Mutating a minibinder against a thioredoxin domain-containing protein

The target is a thioredoxin domain-containing protein from Agaricomycetidae.

Target sequence: MPIYIADPSIDPVSLQTVPEKYLIFYASVVDGKMWCPDCVDVDPLIQEAFSGEDKPGALLVYVGNRTQWKTPSNIFRQAPWKVTGVPAIVKVKDGHPGERIVEGEITRDRLAEFVKAD

Starting binder: ELERLMREALPYLREARRRGSSVEVGPGEIRRGDVATRYIFWLDDDDRLNMKHFTVTRLTAANQ

The predicted pose of the binder on its target:
């Protein structure tokens, strides 16, 4: 299944209805590049894990520019998703946030274990 | 296309309302190449069909 990008204007409640089992929260693209270097660094691992016909479904969600993300009222920082940092990968369980793997936790081995546990 | 998604959603929404439930049905999807529009439906307090939608786009090297 290819990775899809959610509309930048998507509301967090609409994310509860998606058929994908995983949400990937990334820093938004500013001047041709995600403003968070950690998102850039993990992207090859993300593509390896989720890009392909036999891979689990994942929806990519850009959280906003640096200013929007630093605002405590950013819609992805709040319920239901309560994302604390980017990059983050959150499982969707019956329309609710499940287990997650965030920032420096996202390594090849830990990501493989995280996806395998499904 | 959209009319079909509405017809498919409506019986489930009406059944849920009869049972005293509030449900959203979705997403139904209409695809045009790399872009798909996903629709979510619900009944408001007056039993009128409401919808919202969002798009998803296939991730490619060009749009990352």
């Amino acid at each position: 299944m290819p990775i899809y990008i959610a509309d930048p204007s998507i509301d967090p409640v609409s994310l509860q209805t998606v058929p994908e089992k995983y949400l990937i929260f990334y820093a938004s693209v500013v001047d041709g590049k995600m403003w968070c270097p950690d998102c850039v660094d993990v992207d090859p691992l993300i593509q390896e894990a989720f890009s392909g016909e036999d891979k689990p479904g994942a929806l990519l969600v850009y959280v906003g520019n640096r200013t929007q993300w630093k605002t405590p009222s950013n819609i992805f920082r709040q319920a239901p998703w309560k994302v604390t940092g980017v990059p983050a990968i959150v499982k969707v369980k019956d329309g609710h946030p499940g287990e997650r793997i965030v920032e420096g936790e996202i390594t090849r081995d830990r990501l493989a274990e995280f996806v395998k546990a499904d | 296309e959209l009319e079909r998604l509405m017809r498919e959603a409506l019986p489930y929404l009406r059944e849920a309302r009869r049972r005293g439930s509030s449900v959203e049905v979705g997403p139904g999807e209409i695809r045009r190449g790399d872009v798909a529009t996903r629709y979510i439906f619900w009944l408001d307090d007056d039993d009128r069909l409401n919808m919202k939608h969002f798009t998803v786009t296939r991730l490619t090297a060009a749009n990352q």

Every structure and every verdict on binding here is computed, not measured.

Would E24W with Q64K leave the binder holding the target any differently from the starting design, our first reference?

Prediction: yes, far more weakly. Both are binder loop positions: E24 only grazes target T17, while Q64 hydrogen-bonds to target D43. Lysine might seem a natural partner for aspartate, but this design has no reliable modelled placement, so we cannot tell which mutation does the harm.

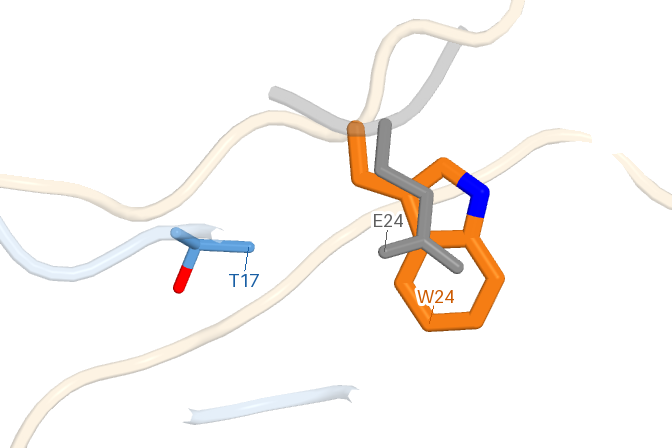
E24W is overlaid on the reference pose near target T17, with the old side chain gray, the new one orange and target residues blue. Only one of the repeated predictions is pictured each time, with dashes for its possible hydrogen bonds; the discussion ignores those that don't recur across predictions.

Where does T55D with N63F belong: stronger binder, weaker binder, or no change?

Prediction: weaker binder. T55, on the binder's third strand, pairs its backbone with target D7 and makes a further hydrogen bond to it; binder loop residue N63 just brushes target I5. The new arrangement is uncertain, though an aspartate beside D7 plausibly brings charge repulsion.

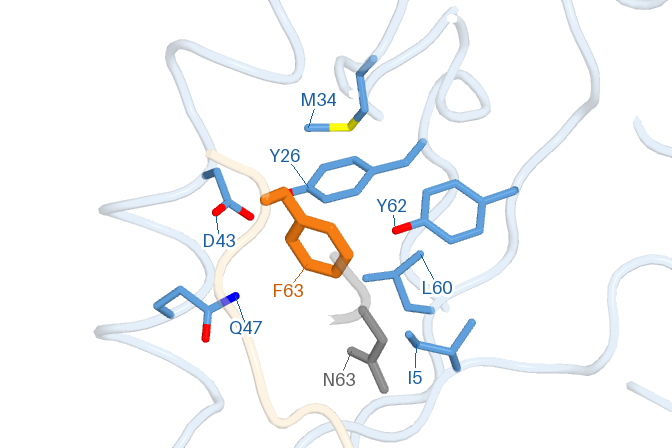
N63F is overlaid on the reference pose, with target residues including I5, Y26, D43 and Y62.

How would you characterise the effect of R38F with T57Q on binding?

Prediction: very unfavourable. R38, on the binder's second strand, lies against target P19 and forms a salt bridge with target E20. T57, on the third, shares a backbone hydrogen bond with target I5. No dependable complex emerges. Phenylalanine cannot keep the salt bridge, a likely cost, although the mutations are not separated.

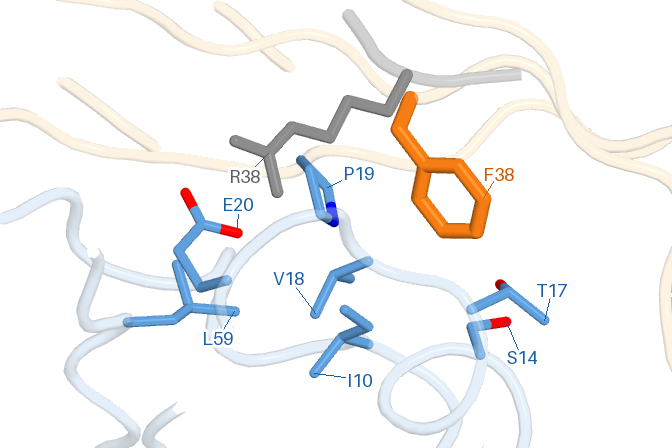
R38F is shown with target residues including V18, P19 and E20.

Would T57M with Q64M bind any differently from the reference?

Prediction: yes, more weakly. Methionine at binder position 57 could in principle keep the backbone bond to target I5, but at 64 it lacks glutamine's amide for hydrogen bonding to target D43. The modelled position is too uncertain to confirm either idea.

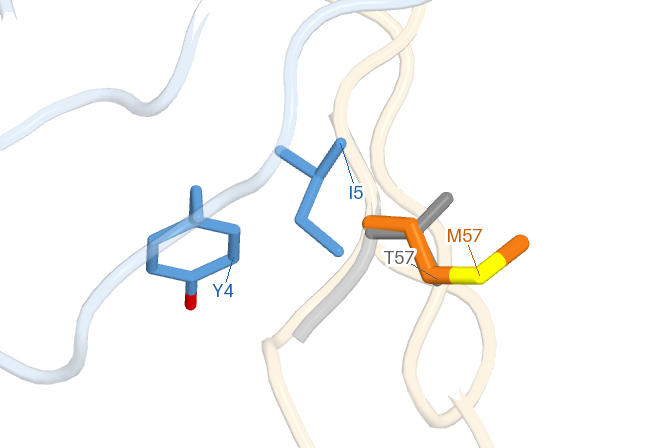
T57M is shown beside target Y4 and I5.

Which bin takes R38E with L59P: stronger, weaker, or unchanged?

Prediction: much weaker. The binder's L59, in the loop after the third strand, rests on target I3 and I5 and hydrogen-bonds to the I3 backbone. Proline has no backbone NH and restricts the chain's shape, while E38 would face target E20 with a like charge. Either could explain why the design finds no convincing fit.

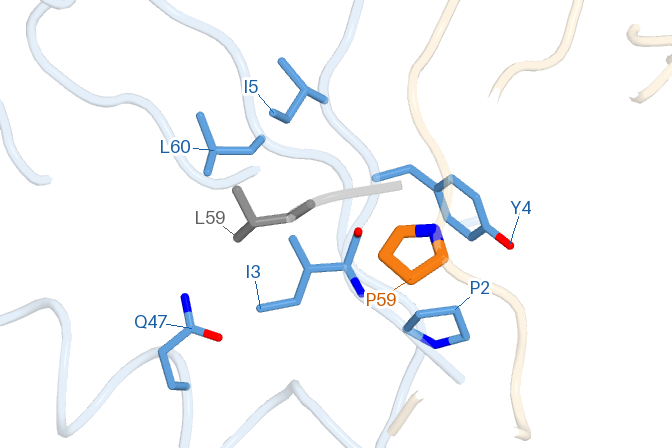
L59P is overlaid on the reference pose near target I3, I5 and L60.

What does F54E with T55W do to binding?

Prediction: binding suffers greatly. F54, on the binder's third strand, sits against target I10 and S14. Glutamate replaces that broad ring with a charge, and tryptophan puts bulk where threonine bonds to target D7. Both are plausible liabilities, but the new contacts cannot be read reliably.

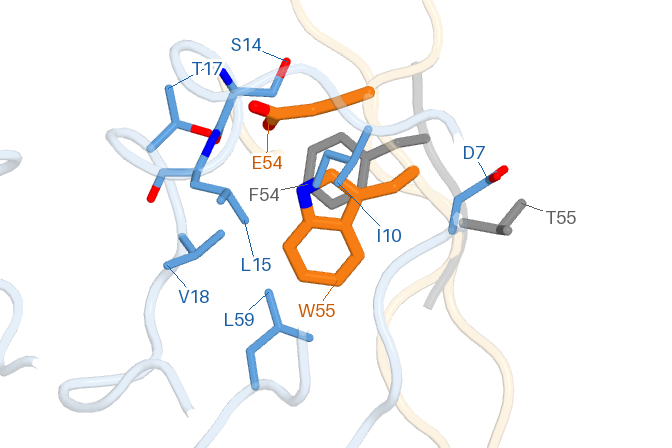
F54E and T55W are overlaid on the reference pose near target D7, I10 and S14.

Would R58F alone change how the binder holds the target?

Prediction: yes, it binds far more weakly. R58, on the binder's third strand, lies against target P2 and Y4. An aromatic ring looks reasonable beside proline and tyrosine, yet the binder loses its well-defined placement. Arginine's flexible reach or its charged tip may be needed here.

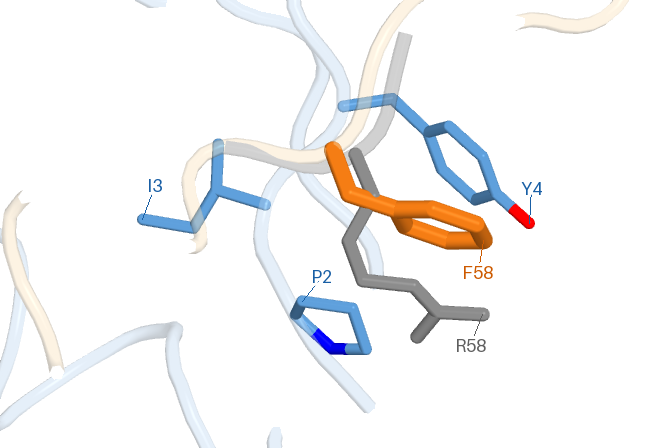
R58F is shown with target P2, I3 and Y4.

Is R38M with N63V a stronger binder, a weaker binder, or no change?

Prediction: a much weaker binder. Methionine could imitate arginine's stalk against target P19, but cannot pair with target E20. Since binder N63 hardly reaches target I5, the salt bridge is the likelier loss, though there is no trustworthy structure to settle it.

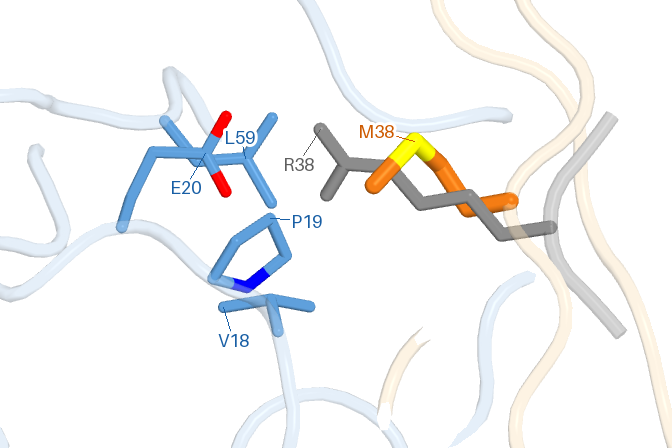
R38M is shown with target V18, P19, E20 and L59.

How would you describe the effect of F54K with N63W?

Prediction: very unfavourable. Again a charged side chain replaces the binder's ring against target I10 and S14, and again the placement is unresolved. Poor results with either charge suggest that this patch prefers a less polar partner, although both designs carry another mutation, here a bulky tryptophan in the loop.

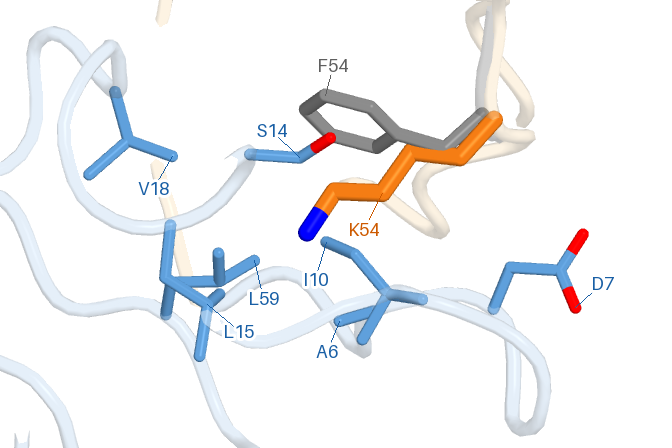
F54K is overlaid on the reference pose near target I10, S14 and V18.

Would V56L with R58D bind any differently from the reference?

Prediction: yes, far more weakly. V56, on the binder's third strand, nestles against target Y4 and the target's own L59. Leucine is larger and less inclined to form a strand, while aspartate lacks arginine's reach toward target P2 and Y4 and reverses its charge. With no credible complex, we cannot divide the blame.

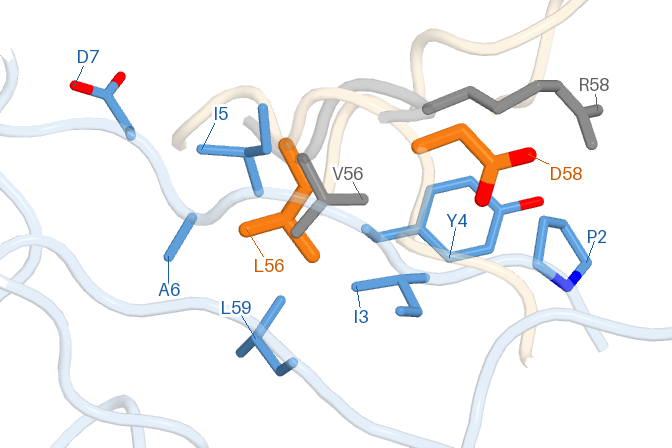
V56L and R58D are overlaid on the reference pose near target P2, Y4 and L59.

Where would you sort R58I: stronger, weaker, or unchanged?

Prediction: much weaker. Isoleucine usually suits strands, yet no settled arrangement replaces arginine's contacts with target P2 and Y4. Taken with R58F, this suggests that hydrophobicity alone does not satisfy the position.

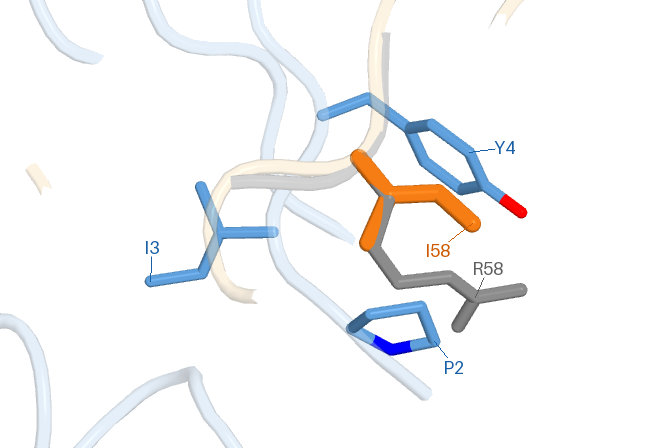
R58I is shown with target P2, I3 and Y4.

What effect does T57R with L59R have on binding?

Prediction: favourable, binding improves. Both binder positions keep their backbone hydrogen bonds, and R57 now also leans on target I5. R59 preserves the packing against target I3 and I5, reaches target L60 and forms a salt bridge with target D43. Elsewhere, binder P27 loses its contact with target T17.

Arginine probably suits this spot because its hydrocarbon stalk can cover nonpolar side chains while its tip reaches an acid. The credit belongs to the pair, and both mutations carry forward into the new reference.

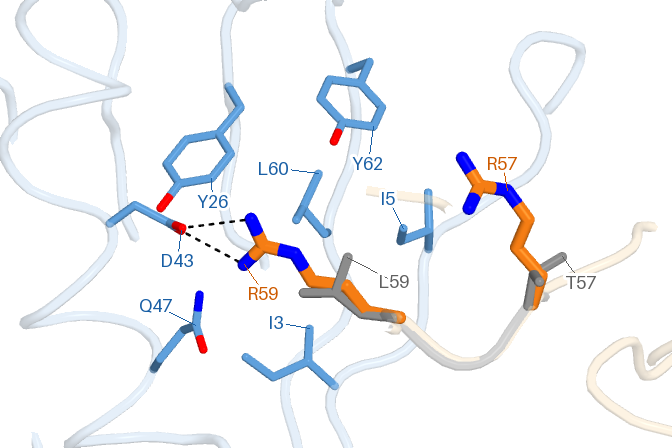
T57R and L59R are shown with target residues including I3, I5, D43 and L60.

Would R38K with R59E bind any differently from this reference?

Prediction: yes, far more weakly. Glutamate at binder position 59 would turn attraction to target D43 into repulsion, and lysine alters the group that pairs with target E20. The complex is poorly defined, and we cannot assume the milder-looking mutation is harmless.

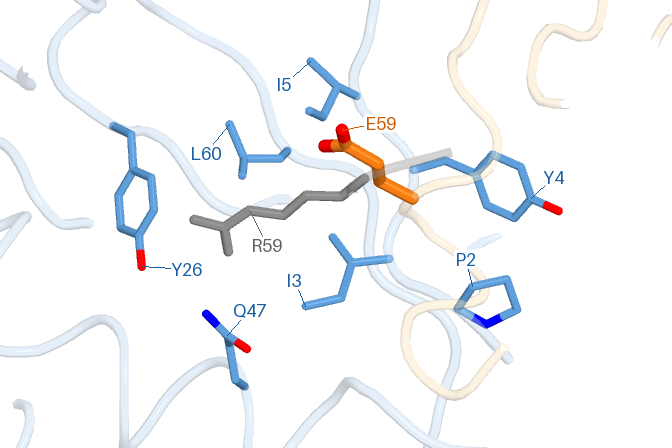
R59E is overlaid on the reference pose near target I3, I5 and L60.

Which bin fits I40S with N63F: stronger, weaker, or no change?

Prediction: weaker. I40, on the binder's second strand, covers target S14 and T17, whereas the small serine makes no lasting contact. Binder F63 gains packing against target V29, and binder F54 against target V18, but binder K52 loses its salt bridge to target D11. The losses apparently outweigh the gains.

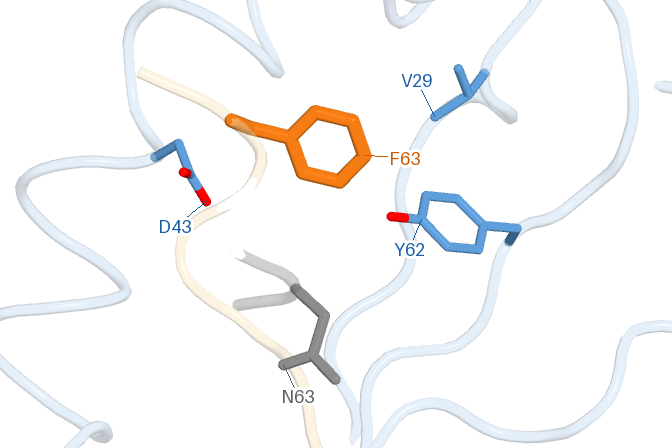
N63F is shown with target V29, D43 and Y62, with the old binder overlaid on the new pose.

How would you characterise F54Y with R57L?

Prediction: neutral, binding is essentially unaltered. Binder Y54 keeps the contacts with target I10 and S14, consistent with a preference for a ring. Binder L57 retains the backbone bond to target I5 but no longer packs against it, hinting that this packing is dispensable. The reference stays as it is.

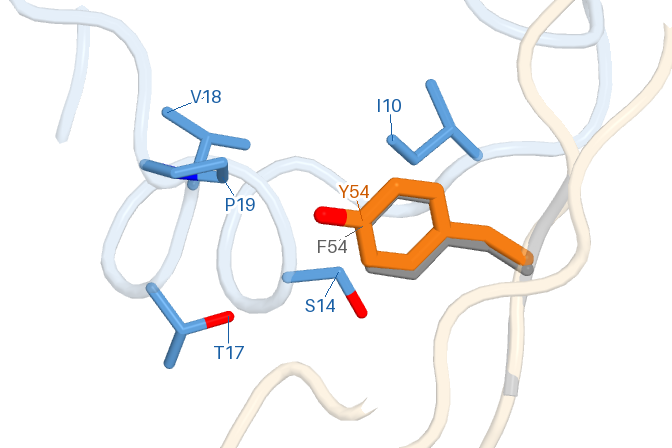
F54Y is shown with target residues including I10, S14 and V18.

Would P11A with N50R leave binding any different?

Prediction: yes, stronger. Binder position 11 lies in the first helix and position 50 in the third strand, and neither touches the target consistently, before or after. Binder P27 regains its contact with target T17. Replacing proline may steady the helix, but the contacts do not readily explain the gain. Both mutations join the reference.

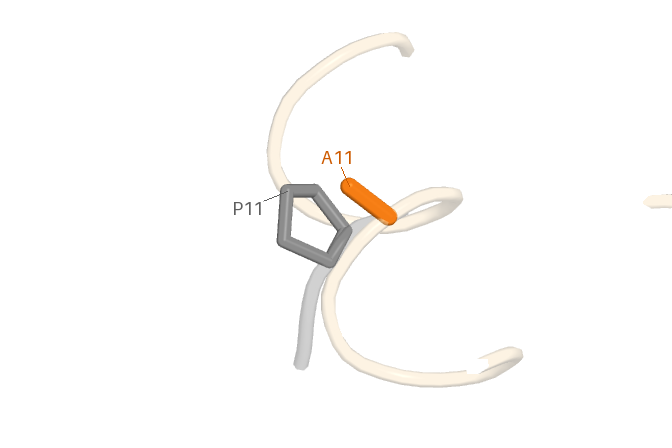
P11A is shown with the old binder overlaid on the new pose and no target residue close enough to draw.

Is R38K by itself stronger, weaker, or unchanged?

Prediction: much weaker. The positive charge remains, yet the binder no longer has a dependable placement. Lysine is shorter and lacks arginine's flat guanidinium group, so it may be unable to lie against target P19 while engaging target E20. That reading also fits the designs with phenylalanine, glutamate and methionine here.

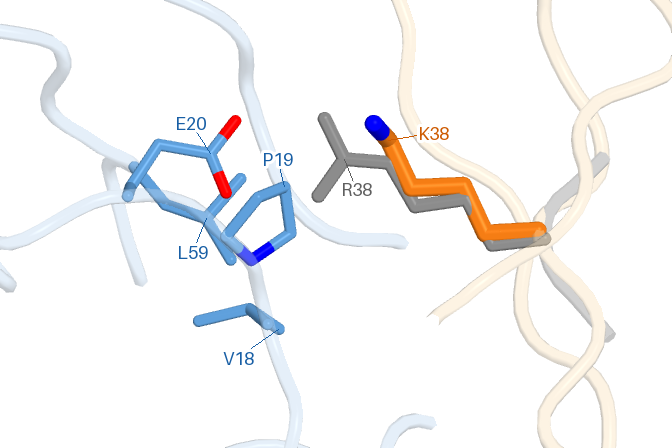
R38K is shown with target V18, P19, E20 and L59.

What does P27V do to binding?

Prediction: binding improves. P27, on the binder's first strand, rests against target T17, which valine only skims. The hydrogen bond from binder K52 to target S14 disappears, as does the side-chain bond between binder T55 and target D7. These losses do not explain the improvement; perhaps valine supports the strand better than proline. The mutation is kept.

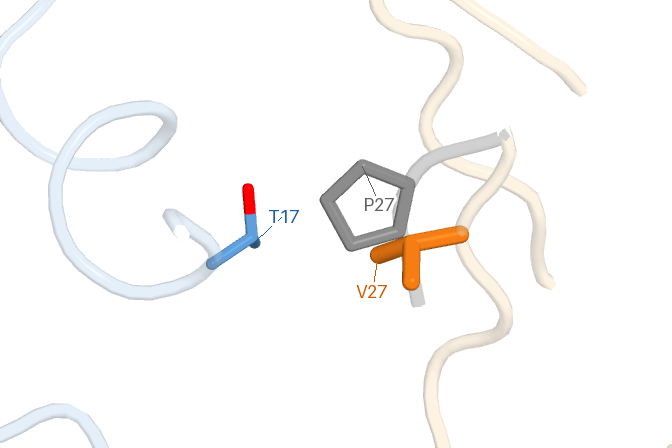
P27V is shown beside target T17.

The best design overall carries P11A, P27V, N50R, T57R and L59R. It is predicted to bind far better than the start, with a confidently modelled interface.

Final binder: ELERLMREALAYLREARRRGSSVEVGVGEIRRGDVATRYIFWLDDDDRLRMKHFTVRRRTAANQ

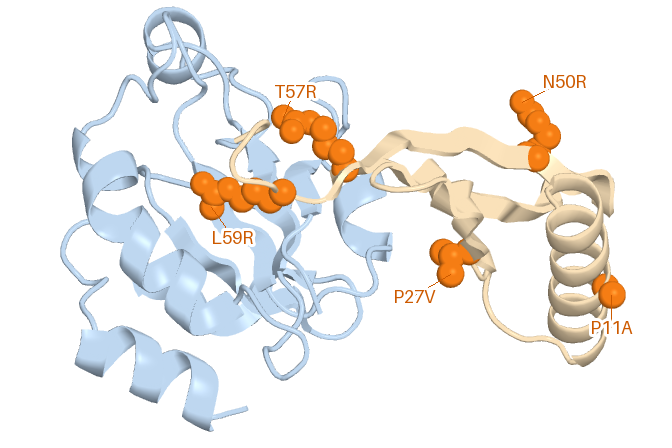
The whole final complex is shown with the target pale blue, the binder pale orange and the side chains that differ from the start as orange spheres.

So what does this target want? The predictions favour a binder whose backbone at 55, 57 and 59 pairs with target D7, I5 and I3. They favour arginine at binder position 38 for target P19 and E20, and at 58 for target P2 and Y4, both supported by single mutations. Arginines at 57 and 59 help as a pair, with R59 reaching target D43.

Less directly, they favour an aromatic ring at binder position 54 against target I10 and S14, and keeping binder I40 and V56 for packing. Binder R31 and K52, never mutated, supply polar links to target Y4 and D11. Away from the main contacts, the predictions prefer binder V27, and A11 together with R50. They discourage even lysine at 38 and hydrophobic replacements at 58 and, on the evidence of paired mutations, a charge at 54, aspartate or tryptophan at 55, and proline or glutamate at 59.